A lone tyrosine sits among the arginines and small hydrophobic side chains of this site on a group II intron maturase-specific domain-containing protein from Hyphomicrobiales. The binder set against it was a helical miniprotein of 90 residues.

Target sequence: MPLTPRQRLRSIRQTIRSWRLGSTRNHWRLEELAKLIDPVVQGWLNYYGRFYRTECVNVLRHVNDALARWTRRKYKRLKGRKVASVYWLGRLAQRDPNLLYLWRVGIRPAAGR

Starting binder sequence: MVEEILEEILERIREVLGEEAKMVIENMYEAGENIEDEGERYMKIIDNALQVLSSWAIDEDDPDREKAESIKELIEELRDILIAQKEAEQ

Computed backbone of the complex, before any changes:
């Protein structure tokens, strides 16, 4: 029995978790993370983005969630700061959306003030 | 009905975030501030909230994970209502 689009989108979530951004790769620079992430995210958007775009975008939001955890582990100022880490990352994405393919196409964390 | 669900969302945010809730709620409304269409404005407001809350839901060590998921479910319910209202207008 072939997987439904929803089941395939769940496997995307597990793949994002497997990158271990908040543990194994918590000292990586964002440019290094982008080299890992961008080809995979681009492939997912190309495959799912035509017919399942809303669902795909919602699942890909988890990349930003994993990046927020990464900031909390990489930067001492953000450790334990669930709201500030998201806003810090969102402001970075606004200032420099080309740092990640995901941000370039408009899937960005909330920026706050 | 939309306003009632949004008010419940805001109350739940206040309960979970305490002092940080004011800043989050202000940023939610700012995200929709200059949007003339009421439905689109509400969509921006609740999407901002979802973007803040979703990173807690994937953190297995966060003591507020279940509360964030509960708020996320309300946000998704309101989103569905807003989408249905927009489709009915067209």
């Amino acid at each position: 029995m072939p997987l439904t689009p929803r089941q395939r989108l769940r496997s995307i979530r597990q793949t994002i978790r497997s990158w271990r951004l908040g543990s194994t790769r918590n000292h990586w620079r964002l440019e290094e993370l982008a080299k890992l992430i961008d080809p995979v995210v681009q492939g997912w958007l190309n495959y799912y983005g035509r017919f399942y775009r809303t669902e795909c975008v919602n699942v890909l939001r988890h990349v930003n969630d994993a990046l927020a955890r990464w900031t909390r582990r990489k930067y001492k100022r953000l450790k334990g700061r669930k709201v500030a880490s998201v806003y810090w990352l969102g402001r970075l994405a606004q200032r420099d959306p080309n740092l990640l393919y995901l941000w370039r196409v408009g899937i960005r964390p909330a920026a706050g003030r | 009905m939309v306003e009632e669900i949004l008010e419940e969302i805001l109350e739940r945010i206040r309960e979970v975030l305490g002092e940080e809730a004011k800043m989050v709620i202000e940023n939610m409304y700012e995200a929709g501030e200059n949007i003339e269409d009421e439905g689109e404005r509400y969509m921006k407001i609740i999407d901002n909230a979802l973007q803040v809350l979703s990173s807690w839901a994937i953190d297995e060590d966060d003591p507020d994970r279940e509360k964030a998921e509960s708020i996320k479910e309300l946000i998704e319910e309101l989103r569905d209502i807003l989408i249905a209202q927009k489709e009915a207008e067209q």

Every structure and outcome here reflects a computed view of the interface, and none was measured at the bench.

At the outset, the binder's second helix lay across that tyrosine, target Tyr87, and nearby Val83. Its third helix reached target Asp65, Lys82 and Ala110, and the acidic loop that followed paired with target Arg72 and Lys82. Each step edited the best design so far, which I call the template.

When E20D was introduced into the starting design, predicted binding improved. Binder Glu20, on the second helix, had rested against target Val83, and the shorter Asp20 did the same. Elsewhere, binder Leu17 let go of Val83 and binder Asp59 stopped leaning on target Arg69. These contacts do not explain the gain, but Asp20 was carried forward.

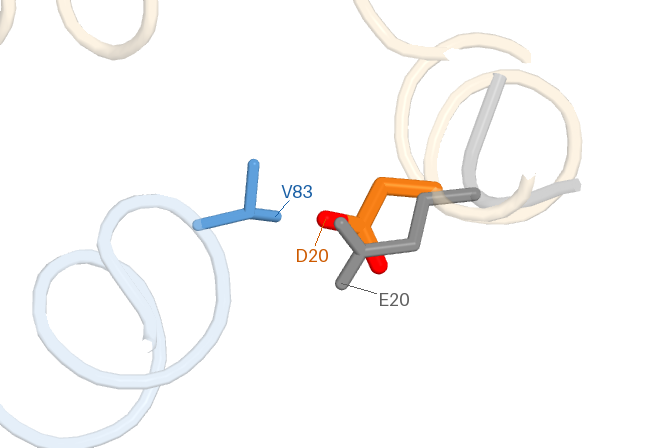
E20D beside target Val83, with the old side chain in gray, the new one in orange and the target in blue. These views use one predicted model apiece and draw its polar contacts as dashes; the text follows the consensus of the predictions, so the two can differ.

Once I58Y was made, the modelled binder gripped the target more tightly. On the third helix, Ile58 had touched target Asp65 and Ala66. Tyr58 kept those partners, extended to Arg17 and Arg69, and made a backbone hydrogen bond with Arg17. An aromatic ring offers a broad face to arginine side chains, which may have outweighed the loss of a salt bridge from binder Asp59 to target Lys82. Tyr58 joined the template.

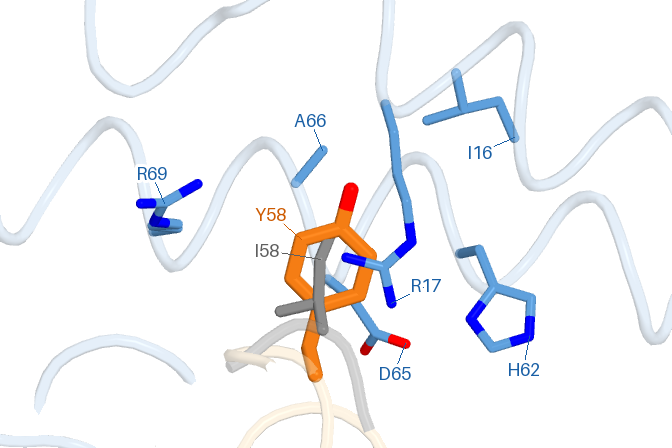
I58Y among target Arg17, Asp65, Ala66 and Arg69.

With D47W/Q51Y in the binder, the complex was predicted to be far less stable. Binder Asp47 had formed a salt bridge with target Arg61, and binder Gln51 a hydrogen bond to the backbone of target Ala110. The variant could not be placed reliably on the target. Trading these polar groups on the third helix for bulky rings plausibly spoiled the fit, though neither edit can be blamed alone.

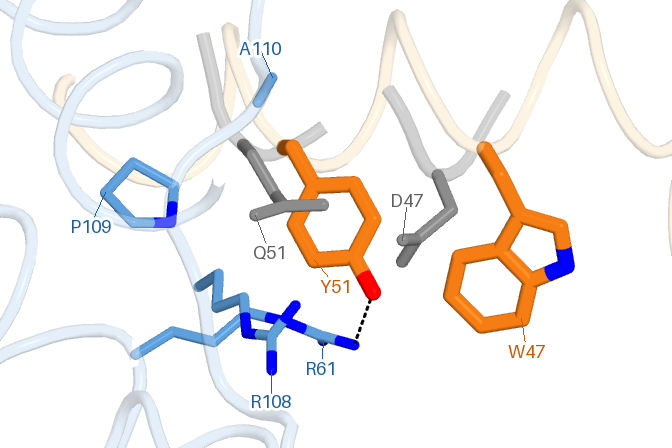
D47W/Q51Y with target Arg61, Arg108, Pro109 and Ala110.

Introducing Y58V weakened the computed binding. Where the binder's tyrosine had spanned target Arg17, Asp65, Ala66 and Arg69, valine reached only Asp65, and the hydrogen bond with Arg17 was gone. A short, branched side chain seemed unable to cover this patch, and Tyr58 stayed.

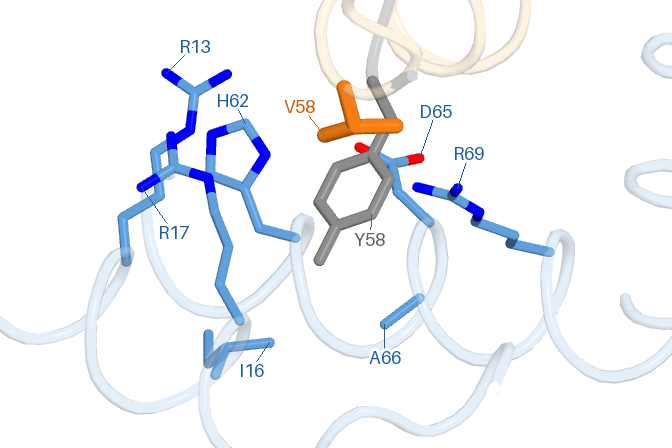
Y58V with target Arg17, Asp65, Ala66 and Arg69 around it.

After M23E/W56Y, the binder was expected to hold the target more tightly. Binder Glu23 lay against target Tyr87 as the methionine had, while Tyr56, on the third helix, took over the tryptophan's contacts with target Lys82 and Val83. An extra carboxylate might suit so basic a surface, and a smaller ring might settle more easily, but the unchanged partners cannot decide between these ideas. Both edits entered the template.

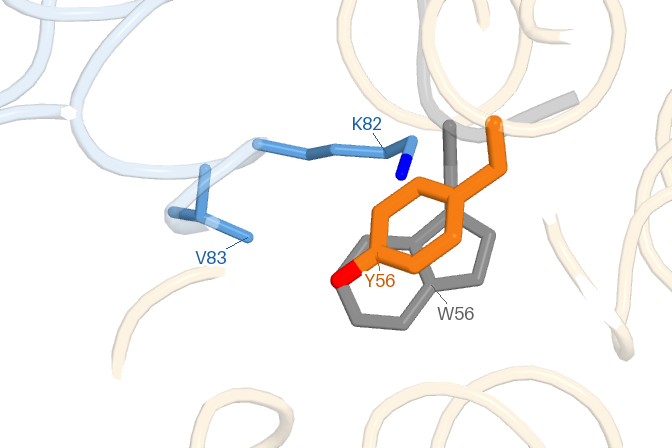
W56Y next to target Lys82 and Val83.

The binder that acquired E23Y/R79V formed a less stable complex in the model. Tyr23 kept the contact with target Tyr87 and added Val83 and Arg113, hydrogen bonding to the latter's backbone. Binder Asn27 switched its hydrogen bond from Tyr87 to that same backbone, and binder Gln51 gained one to target Arg61. Position 79, on the binder's fourth helix, had no consistent partner before or after. Losing the negative charge or diverting Asn27 may have cost more than the new contacts returned, although an effect of Val79 cannot be excluded. Neither edit was kept.

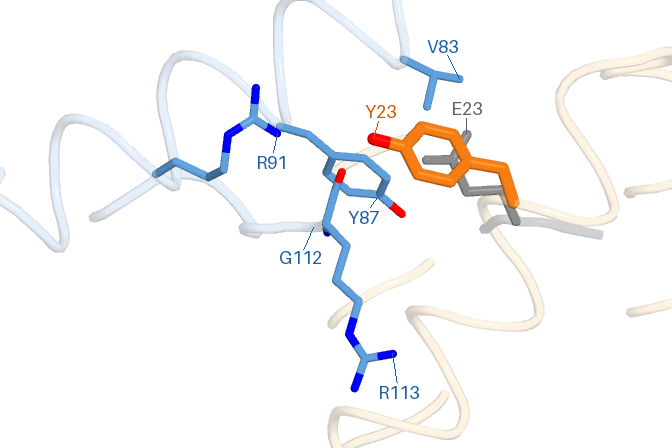
E23Y near target Val83, Tyr87 and Arg113.

When Y58I put the original isoleucine back into the template, predicted binding fell sharply. Ile58 touched only target Asp65, giving up Ala66 and both the packing and the hydrogen bond at Arg17. Binder Asp62 also ceased to rest against target Lys82. In this background the interface appeared to depend heavily on the tyrosine's reach.

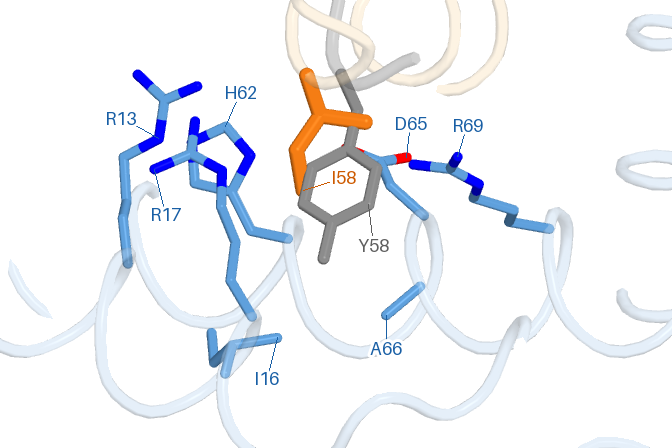
Y58I facing target Arg17, Asp65 and Ala66.

Once N48F was made, the computed grip loosened. Asn48, on the binder's third helix, had only grazed target Tyr87 and Ala110, whereas phenylalanine pressed against both and against Ala111. Meanwhile binder Val52 lost Tyr87, and binder Asn27 lost target Gly112. My reading is that the ring made room for itself at its neighbours' expense. The template kept Asn48.

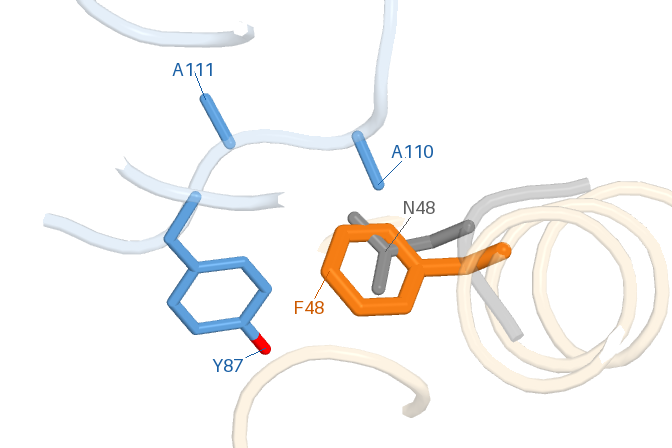
N48F alongside target Tyr87, Ala110 and Ala111.

Given N27V/S54K, the complex was expected to be much less stable. Binder Asn27 had hydrogen bonded to target Tyr87 while touching Gly112, and binder Ser54 had hydrogen bonded to target Asp65. No trustworthy arrangement emerged for the variant. Valine's side chain cannot hydrogen bond, and lysine may be too long for the serine's place despite its complementary charge. Either could account for the result, and both were dropped.

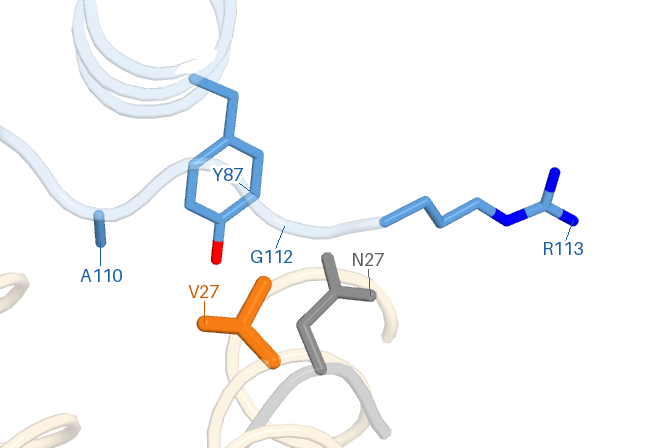
N27V with target Tyr87, Ala110, Gly112 and Arg113.

Putting Y56W into the template weakened modelled binding. Tryptophan met target Lys82 and Val83 just as tyrosine did, so the contacts offer no explanation. The reversal did, however, separate the earlier pair of edits: with binder Glu23 held constant, tyrosine was preferred at position 56 in its own right, and it remained.

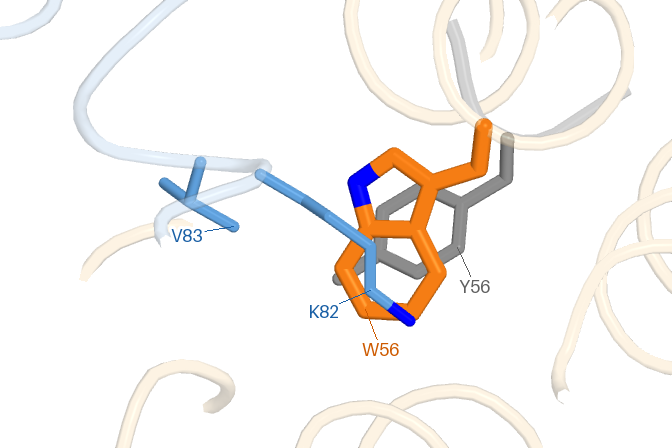
Y56W against target Lys82 and Val83.

With S55Q/Y58I made, the binder was predicted to grip more tightly than the template. Binder Ser55 had made a backbone hydrogen bond with target Asp65 and a hydrogen bond to Arg72. Gln55 bonded to the Asp65 backbone and to Arg72, and also lay against target Arg72, Lys82 and Val86. Ile58 touched Asp65 and Arg69, relinquishing Arg17 and Ala66. In the binder's loop, Asp59 gained a salt bridge to target Arg73, while Glu60 lost its bridge to Arg17 and Asp62 its packing against Lys82.

Because Y58I alone had been very costly in this same template, the credit goes to Gln55. Glutamine probably suits this spot because it is long enough to fill the space between target helices while still offering hydrogen bonds. Both edits were carried forward.

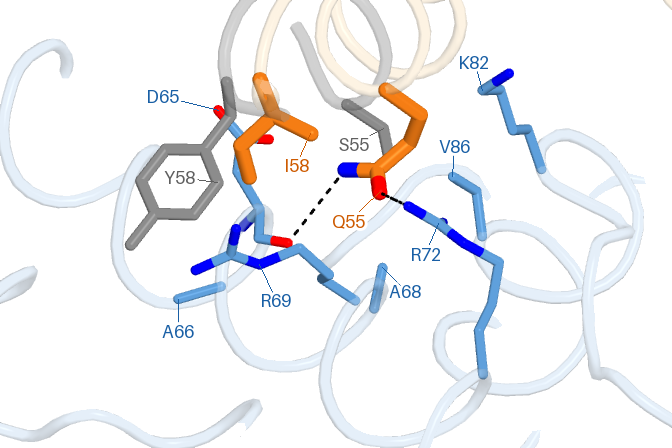
S55Q/Y58I amid target Asp65, Arg69, Arg72, Lys82 and Val86.

On acquiring S54R/Q55H, the binder gave a far less stable computed complex. Arg54 replaced the serine's hydrogen bond to target Asp65 with a salt bridge. His55 touched target Asp65, Lys82 and Val86 but lacked the glutamine's hydrogen bonds. Binder Ile58 also lost target Arg69, and binder Asp59 its bridge to Arg73. The rigid imidazole may have been a poor substitute for the amide, or the arginine may have crowded the helix; the pair was set aside.

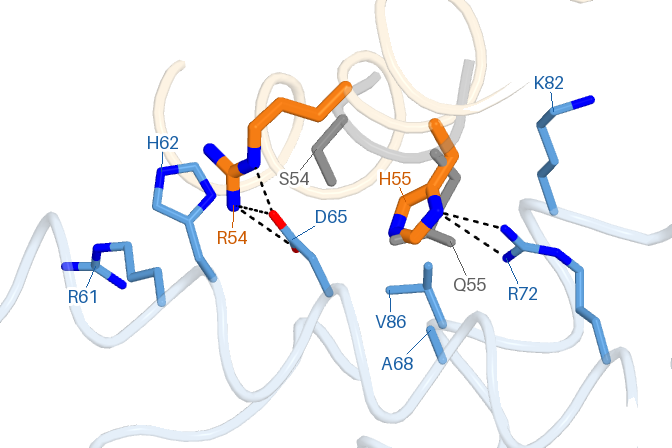
S54R/Q55H with target Asp65, Arg72, Lys82 and Val86.

When Q51M/Q55Y was introduced, predicted binding was greatly weakened. Binder Gln51 had nestled against target Pro109 and Ala110 and bonded to the Ala110 backbone, while Gln55 had tied the same helix to target Asp65 and Arg72. The variant's placement was too uncertain to read contacts from. Methionine lacks the amide and tyrosine is much bulkier, so lost hydrogen bonds and crowding are both plausible causes. Both glutamines stayed.

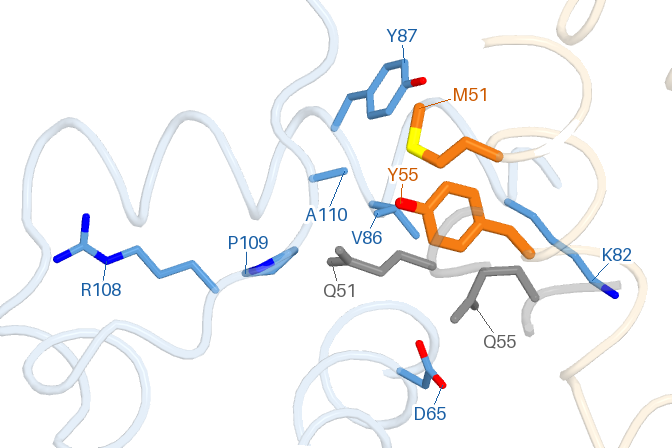
Q51M/Q55Y near target Asp65, Lys82, Val86, Pro109 and Ala110.

Once V16L/I58S was in place, the modelled hold on the target was looser. Position 16, on the binder's first helix, made no lasting contact as either residue. Ser58 exchanged the isoleucine's packing against target Asp65 and Arg69 for a hydrogen bond to Arg69, and binder Asp59 lost its salt bridges to Arg69 and Arg73. New contacts from binder Val24, Gln55 and Asp59, to target Tyr87, Asp65 and Lys82 respectively, apparently did not compensate. The template was unchanged.

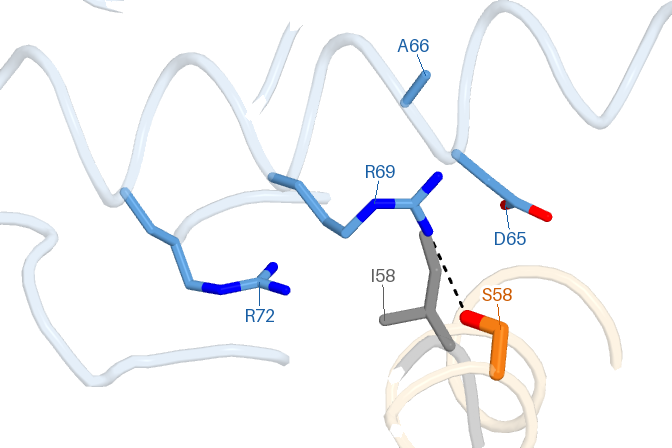
I58S beside target Asp65, Ala66, Arg69 and Arg72.

With I58A alone, the complex was predicted to be less stable. Alanine scarcely reached target Arg69, and binder Asp59 again left Arg69 and Arg73, this time forming a salt bridge with target Lys82. The similar shift with serine and alanine suggests that bulk at position 58 helps keep the neighbouring aspartate facing the arginines. Ile58 was retained.

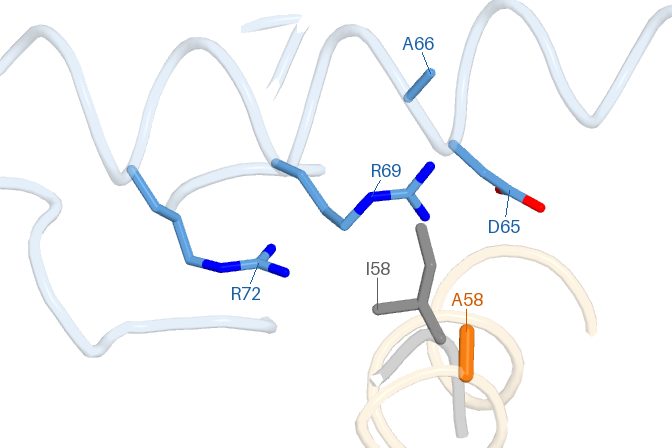
I58A with target Asp65, Ala66, Arg69 and Arg72.

When Q55K went into the template, computed binding was much weaker. The glutamine had hydrogen bonded to the target's Asp65 backbone and Arg72, but the lysine variant found no dependable position on the target. Lysine has similar reach, yet it cannot accept a hydrogen bond from arginine, and it would bring a positive charge between target Arg72 and Lys82. That mismatch is the likely reason, and the edit was not kept.

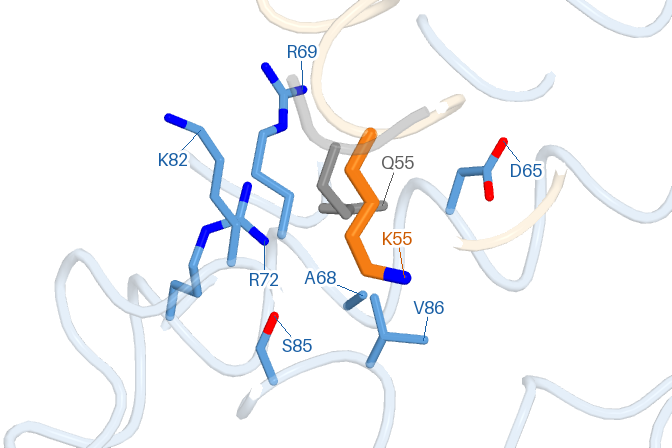
Q55K laid onto the template's pose, with target Asp65, Arg72, Lys82 and Val86.

The best design of the series was the template that emerged from the S55Q/Y58I step. It differed from the start by E20D/M23E/S55Q/W56Y, position 58 having returned to isoleucine. Its predicted binding was far better than the starting design's, and its interface was modelled with confidence.

Final binder sequence: MVEEILEEILERIREVLGEDAKEVIENMYEAGENIEDEGERYMKIIDNALQVLSQYAIDEDDPDREKAESIKELIEELRDILIAQKEAEQ

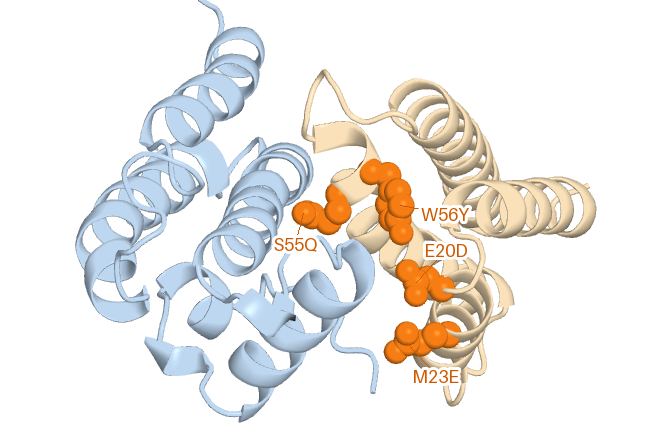
The whole final complex, with the target in pale blue, the binder in pale orange and the side chains that differ from the start as orange spheres.

For this target, the predictions favored a third helix with neutral polar side chains at its centre: above all Gln55, reaching target Asp65, Arg72, Lys82 and Val86, with Ser54 at Asp65 and Gln51 at the Ala110 backbone. They preferred tyrosine to tryptophan at binder position 56. Position 58 needed bulk, with tyrosine best alongside Ser55 and isoleucine better than small residues alongside Gln55. On the second helix, the favored design covered target Val83 with Asp20 and Val24, and Tyr87 with Glu23 and a hydrogen-bonding Asn27. Around the edge, binder Glu30, Asp59 and Asp62 answered the target's positive charges.

The predictions argued against lysine at binder position 55, a very small side chain at 58 and phenylalanine at 48. Less directly, since those edits came in pairs, they also discouraged replacing the polar residues at 23, 27, 47, 51 and 54. Added contacts were not enough in themselves, and the favored side chains generally combined packing with hydrogen bonds or charges suited to this basic surface.